# Binder replacements against an HTH marR-type domain-containing protein

The target was an HTH marR-type domain-containing protein from the Rhizobium/Agrobacterium group.

Target sequence: MKANSSITSCNCFAIRQAARFVSQLYERHYAKAGITAAQFSLLVYIAEAEKAGMADIAEAMVMERTTLVRALKPLERDGYVVSEPEGKGSRKLLLTLPPKGLQKLNEAVECWHAAQAEYVALVGAQRADDLRQMLLAIPSGKAA

Starting minibinder: SDRIFARIAFMAKIAKILEEAKKNGDSKEAAKKIAKAIKKYEKTFSKKFIKKIRKFVKKFLKRG

In silico complex, binder last:
């Protein structure tokens, strides 16, 4: 037991500091497409889902409904996402990407690739892969 | 994950052709370009995904 520990010996602090730094790195790239990382994830989900209802998205993204609605408003306002009835007379609305939204999503994928490349250049390809696997193992319960 | 971005890129390619057709009013040329793109990649992607693309295209070319 140490009576005088440095803040840099704290696992939580180290992870949170790295997460903040990496998040800012990626957001700088996404900004070139005019969207946030959260919006990028929503667009990917909607594009890939067979049926993208609000409840489905909230569950998949682990988002509260109100947070999801607020994130979607700018995307709908800008024409990247539209709501449509699942079928004629259906009360269930499904979200889809019109052509404008698909174009924006593809721009964002290029931004993601650029962010990935910058991150790999910063930490090295092997270290980046190792670190990602170690971090994913924490919440999954798998041994490192 | 790479397969996801390949699907997104193809959808964006189709979307670009549709947007150009909207500007030029040339739905017949767009349909030909899209049919060619689908034929080129139909063995790369699942039948389900290709069906989704055809439905998407039909919806937007119908409107002009």
């Amino acid at each position: 037991m140490k009576a005088n520990s440095s803040i840099t010996s704290c696992n939580c602090f180290a992870i949170r500091q790295a997460a903040r730094f990496v998040s800012q790195l990626y957001e700088r790239h996404y900004a070139k497409a005019g969207i946030t990382a959260a919006q990028f994830s929503l667009l990917v989900y909607i594009a890939e889902a067979e049926k993208a209802g609000m409840a489905d998205i909230a569950e998949a993204m682990v988002m509260e409904r109100t947070t999801l609605v607020r994130a979607l408003k700018p995307l709908e306002r800008d024409g990247y996402v539209v709501s449509e009835p699942e079928g004629k007379g259906s009360r269930k609305l499904l979200l889809t990407l019109p052509p404008k939204g698909l174009q924006k999503l593809n721009e964002a994928v290029e931004c993601w690739h650029a962010a990935q490349a910058e991150y790999v250049a910063l930490v090295g390809a092997q270290r980046a892969d190792d670190l990602r696997q170690m971090l994913l193992a924490i919440p999954s319960g798998k041994a490192a | 994950s790479d397969r996801i971005f390949a699907r997104i890129a193809f959808m964006a390619k189709i979307a670009k052709i549709l947007e150009e057709a909207k500007k030029n009013g040339d739905s017949k040329e767009a349909a030909k370009k899209i049919a060619k793109a689908i034929k080129k990649y139909e063995k790369t992607f699942s039948k389900k995904f290709i069906k989704k693309i055809r439905k998407f295209v039909k919806k937007f070319l119908k409107r002009g």

All structures and outcomes were computed predictions, untested by experiment.

## 1. Positions 4, 8 and 15

The starting binder, the first parent, received I to S at position 4, I to L at 8 and A to Q at 15. On the target, position 4 had touched E48; position 8, V44, L105 and V109; and position 15, P99 and L102. The variant was likely a far poorer binder. No reliable pose emerged; disrupted hydrophobic packing was a plausible cause.

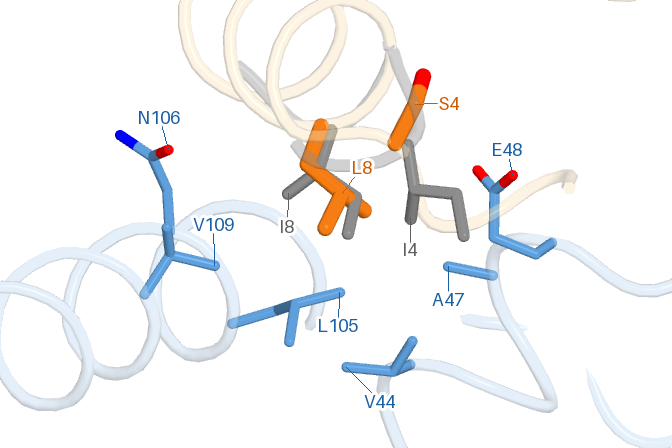
I to L at 8 and I to S at 4, overlaid on the parent's pose near target V44, E48, L105 and V109 (old side chains gray, new orange, target blue). Each close-up shows one of several predicted models, with close polar atoms joined by dashes; the discussion ignores those that don't recur across predictions.

## 2. Positions 5, 9 and 11

This variant combined F to A at position 5, A to G at 9 and M to V at 11. Binder F5 had rested against target F40, V109 and W112, A9 had grazed target N106, and M11 had met target L102. One would expect much weaker binding than the parent's. The binder could not be placed confidently. Losing the aromatic ring may have contributed, but was not tested alone.

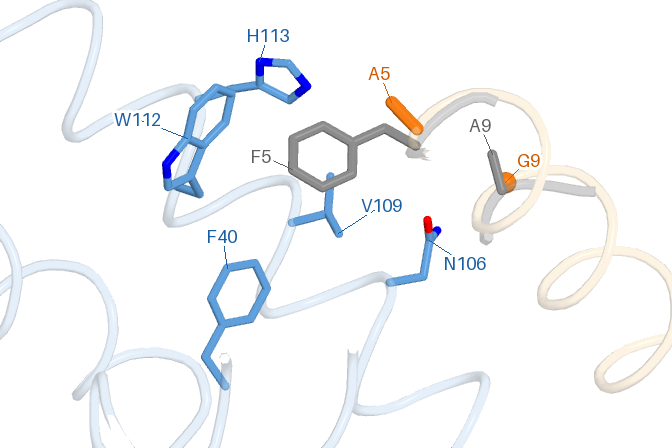
F to A at 5 and A to G at 9, overlaid on the parent's pose near target F40, N106, V109 and W112.

## 3. Positions 8 and 48

The replacements were I to V at position 8, which had contacted target V44, L105 and V109, and K to R at 48, which had paired with target E50. The predicted effect on binding was detrimental. Arginine preserved the salt bridge, whereas valine reached only target E48 and L105, suggesting that it underfilled the hydrophobic site.

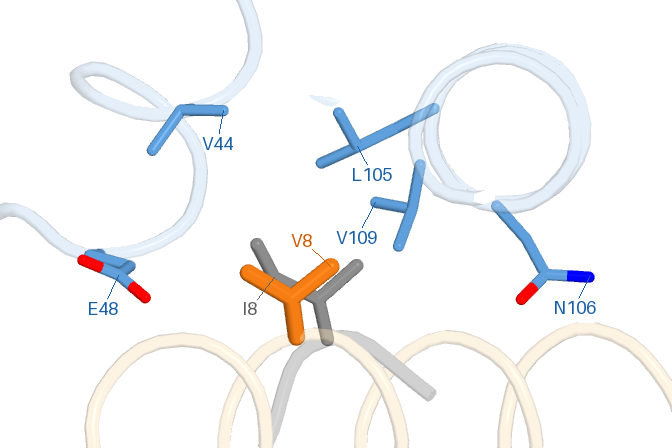
I to V at 8, with target V44, E48, L105 and V109.

## 4. Position 4

I to K at position 4 altered a loop residue lying against target E48. The variant probably bound about as well as the parent, which was retained. Lysine lay against target W112 instead. Binder M11 gained target A47 while binder I8 lost target V109, shifts that may have balanced out.

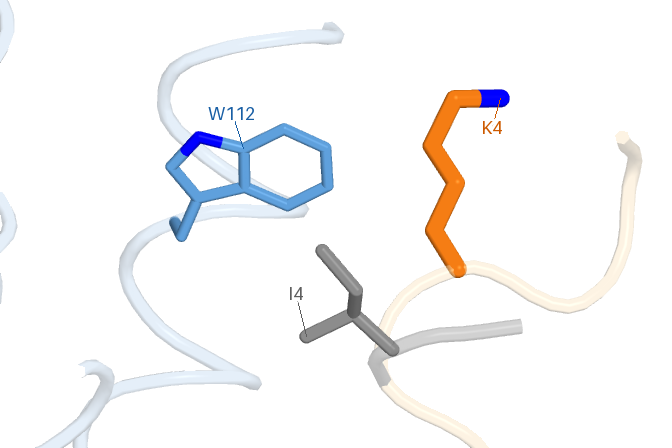
I to K at 4 near target W112, with the parent overlaid on the new pose.

## 5. Positions 12, 52 and 60

A to P at position 12 accompanied K to V at 52 and F to W at 60. Binder A12 had touched target N106 and hydrogen-bonded through its backbone to target Q103; K52 had bonded to the target's A47 backbone, and F60 had met target P99. The combination probably impaired binding severely. No dependable pose resulted. Proline may have distorted the first helix, though its effect was not isolated.

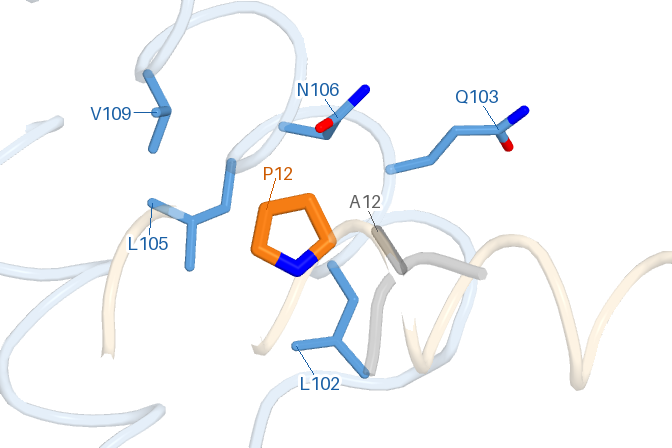
A to P at 12, with target L102, Q103 and N106.

## 6. Positions 4, 7 and 11

The variant carried I to V at position 4, R to K at 7 and M to L at 11. Binder I4 had touched target E48, R7 had formed a salt bridge with it, and M11 had contacted target L102. Together the replacements were predicted to hurt binding greatly. The pose was too uncertain to explain why such conservative changes cost so much.

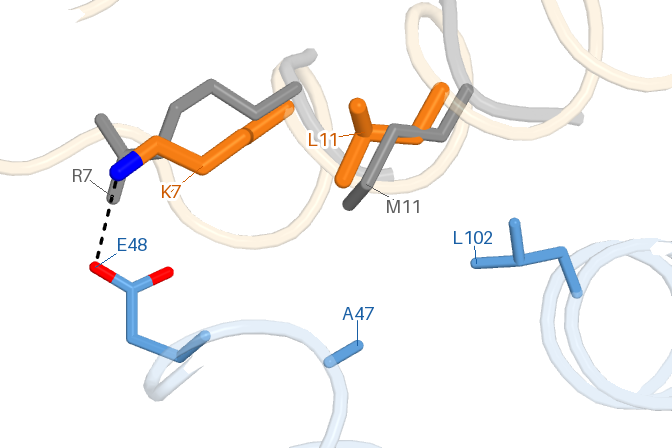
M to L at 11 and R to K at 7, with target A47, E48 and L102.

## 7. Position 6

A to P at position 6 changed a residue without stable target contacts. The variant was likely a better binder and became the parent. Proline made no lasting contact either, but binder D2 now packed against and hydrogen-bonded to target H113, despite nearing the like-charged target E110. Binder I4 and I8 lost target E48 and V109, respectively. Proline often suits the start of a helix and may have repositioned the preceding loop.

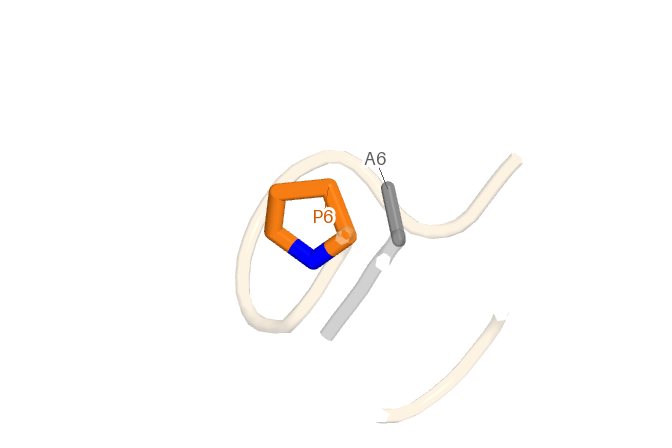
A to P at 6, with no target residue close enough to draw.

## 8. Position 8

I to L at position 8 was tried alone, where isoleucine had contacted target V44, E48 and L105. The variant would be expected to bind far more weakly than the parent. It yielded no trustworthy pose. Leucine matches isoleucine in size, so the site seemed sensitive to branching.

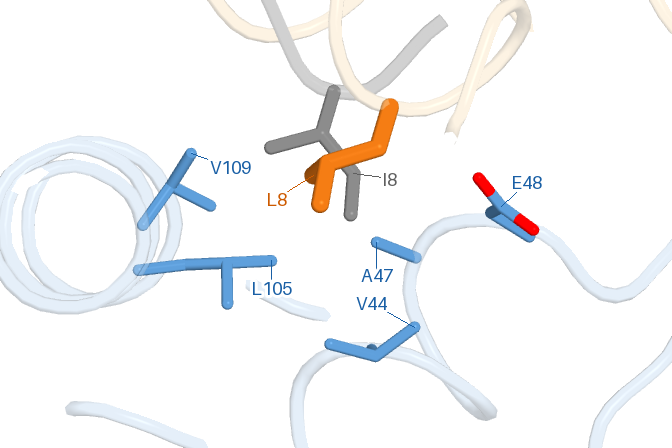
I to L at 8, with target V44, E48, L105 and V109.

## 9. Position 11

M to E at position 11 replaced a side chain nestled against target A47 and L102. The computed effect on binding was strongly detrimental. Contacts could not be assigned, but a negative charge plausibly suited neither these nonpolar neighbors nor nearby target E48.

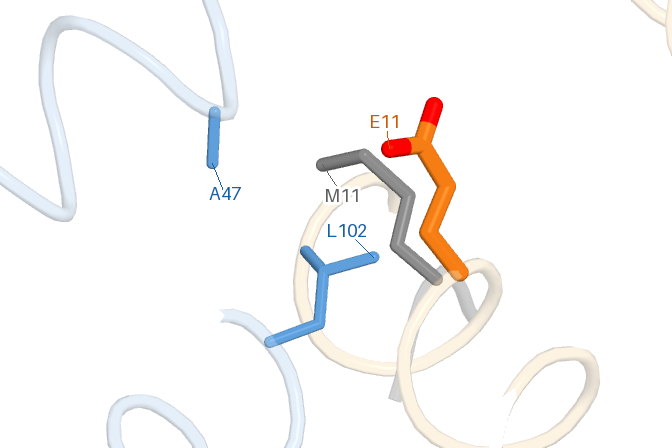
M to E at 11, with target A47 and L102.

## 10. Position 12

A to S at position 12 added a hydroxyl where alanine had met target Q103 and N106. Versus the parent, this variant was probably much the weaker binder. Its placement was uncertain. Serine's polarity or lower helix propensity may have been responsible.

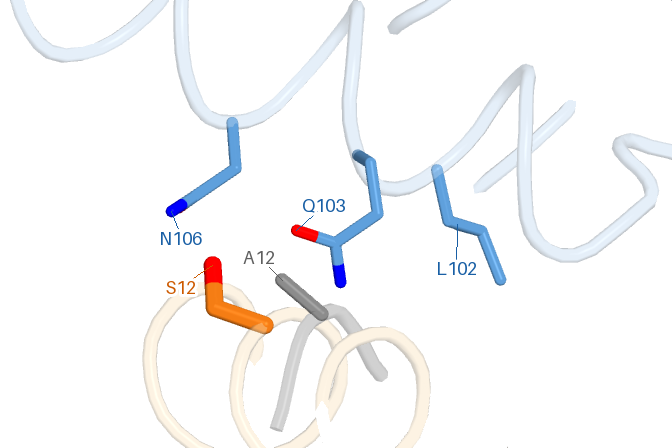
A to S at 12, overlaid on the parent's pose near target L102, Q103 and N106.

## 11. Position 19

E to G at position 19 removed a side chain resting on target P99. This probably impaired binding greatly. No reliable complex was obtained; glycine may have both sacrificed the contact and loosened the first helix.

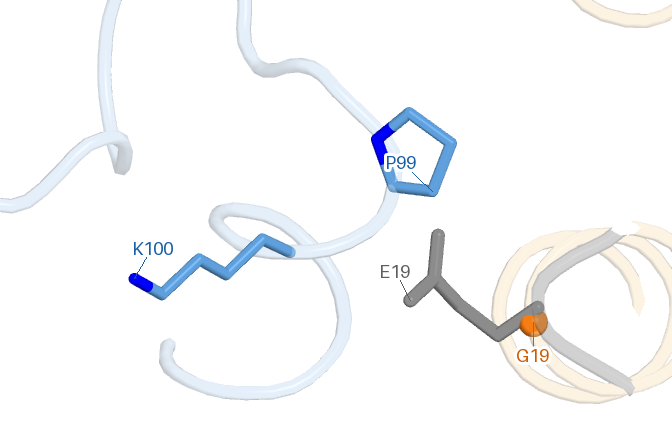
E to G at 19, overlaid on the parent's pose near target P99 and K100.

## 12. Positions 11 and 60

M to Q at position 11 was paired with F to N at 60. Methionine had touched target A47 and L102, and phenylalanine target P98 and P99. The pair helped predicted binding and was carried forward.

Glutamine kept the L102 contact and hydrogen-bonded to the target's A47 backbone, while asparagine kept only P99. Binder R7 moved its salt bridge from target E48 to E50, now packing against E48 and bonding to its backbone; binder K48 lost its own bridge. Unlike glutamate, neutral glutamine can donate a hydrogen bond, which may have mattered, although neither replacement was isolated.

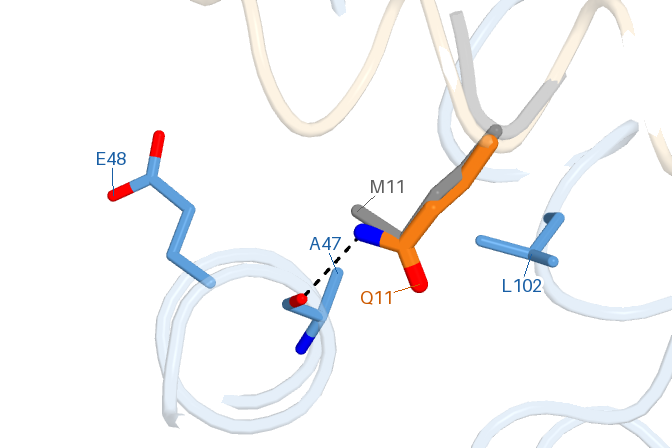
M to Q at 11, with target A47, E48 and L102.

## 13. Position 49

F to S at position 49 removed a third-helix ring that had only brushed target A47 through E50. The result was likely a far poorer binder than the parent. Serine made no persistent contact, binder I4 shifted from target W112 to E48, and binder R7 traded its backbone bond for a salt bridge with target E48. The ring may have supported the interface indirectly.

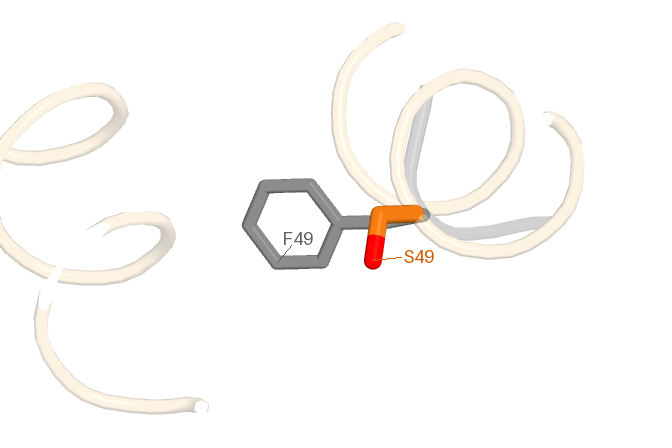
F to S at 49, with the parent overlaid on the new pose and no target residue close enough to draw.

## 14. Positions 1 and 59

S to T at position 1 accompanied K to R at 59. The serine's backbone had hydrogen-bonded to target H113, and the lysine had paired with target E84. One would expect binding about as tight as that of the parent, which was kept. Threonine lacked steady contacts and binder R7 lost its bridge to target E50, but R59 maintained the E84 pairing, suggesting that either positive residue served.

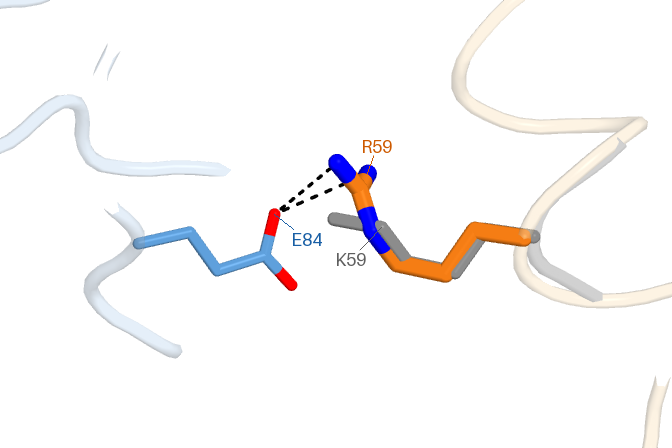
K to R at 59, with target E84.

## 15. Positions 16, 19 and 59

The replacements were K to L at position 16, E to D at 19 and K to S at 59. The old residues had, respectively, skimmed target Q103, touched P99 and paired with E84. The modelled effect on binding was strongly detrimental. No credible pose emerged; shortening residue 19 or removing the charge at 59 could have contributed.

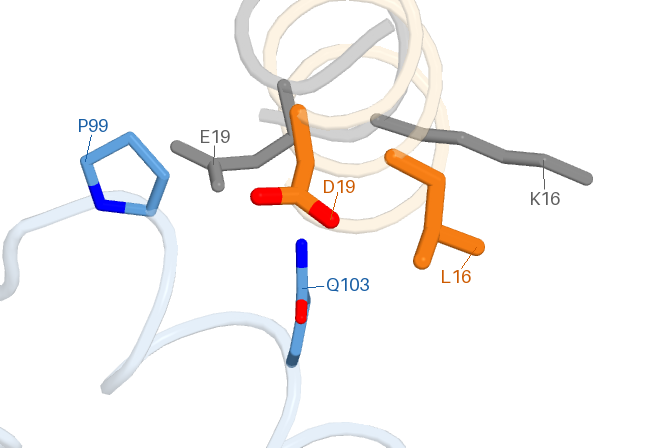
E to D at 19 and K to L at 16, with target P99 and Q103.

## 16. Positions 7, 12 and 15

This variant combined R to K at position 7, A to M at 12 and A to L at 15. On the target, position 7 had engaged E48 and E50; position 12, Q103 and N106; and position 15, P99 and L102. Versus the parent, it was probably the stronger binder, and it was adopted.

Lysine kept the target E48 contacts but not the E50 bridge. Methionine lost alanine's backbone bond but packed against target L102, Q103 and N106, while leucine covered P99, L102 and Q103. Binder E19 left target P99 to hydrogen-bond with Q103. Fuller packing along the target helix was a plausible explanation, though no single replacement could be credited.

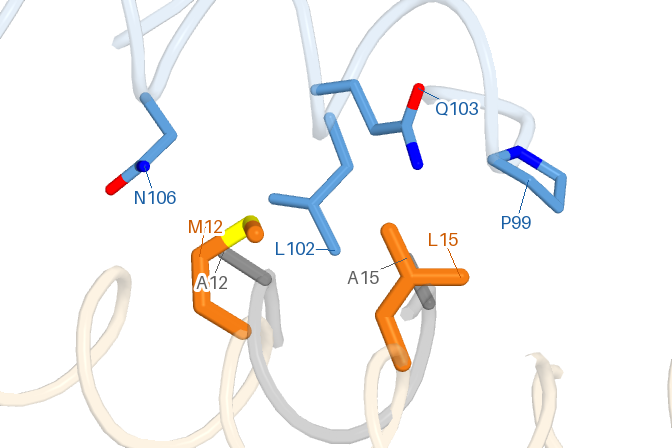
A to L at 15 and A to M at 12, with target P99, L102, Q103 and N106.

## What the predictions favored

Variant 16 was the best design, with far better predicted binding than the start. It carried P6, K7, Q11, M12, L15 and N60.

Final sequence: SDRIFPKIAFQMKILKILEEAKKNGDSKEAAKKIAKAIKKYEKTFSKKFIKKIRKFVKKNLKRG

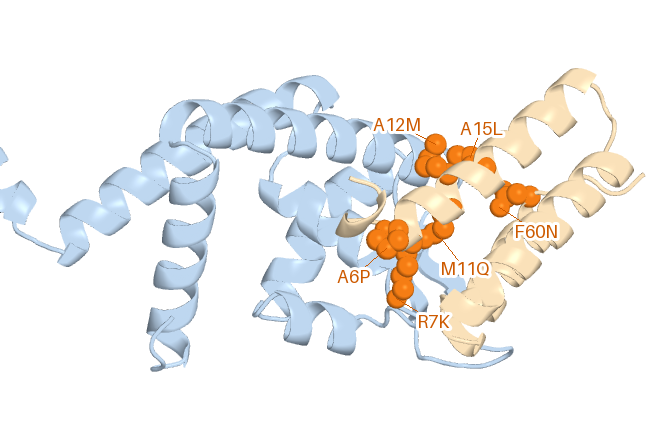
The final complex, with the target pale blue, the binder pale orange and changed side chains as orange spheres.

The predictions favored a hydrophobic strip on the binder: aromatic F5 against target F40, V44, V109 and W112; isoleucine at 8 against target V44, L105 and V109; and sizeable nonpolar residues at 12 and 15 over target L102 and Q103. Polar contacts completed the interface: binder K7, Q11 and K52 bonded to the target backbone around A47 and E48, binder E19 reached target Q103, and a positive residue at 59 met target E84. Proline at 6 and phenylalanine at 49 appeared to help largely indirectly.

The predictions argued against leucine, and possibly valine, at binder position 8, a negative charge at 11, serine at 12 or 49, and glycine at 19.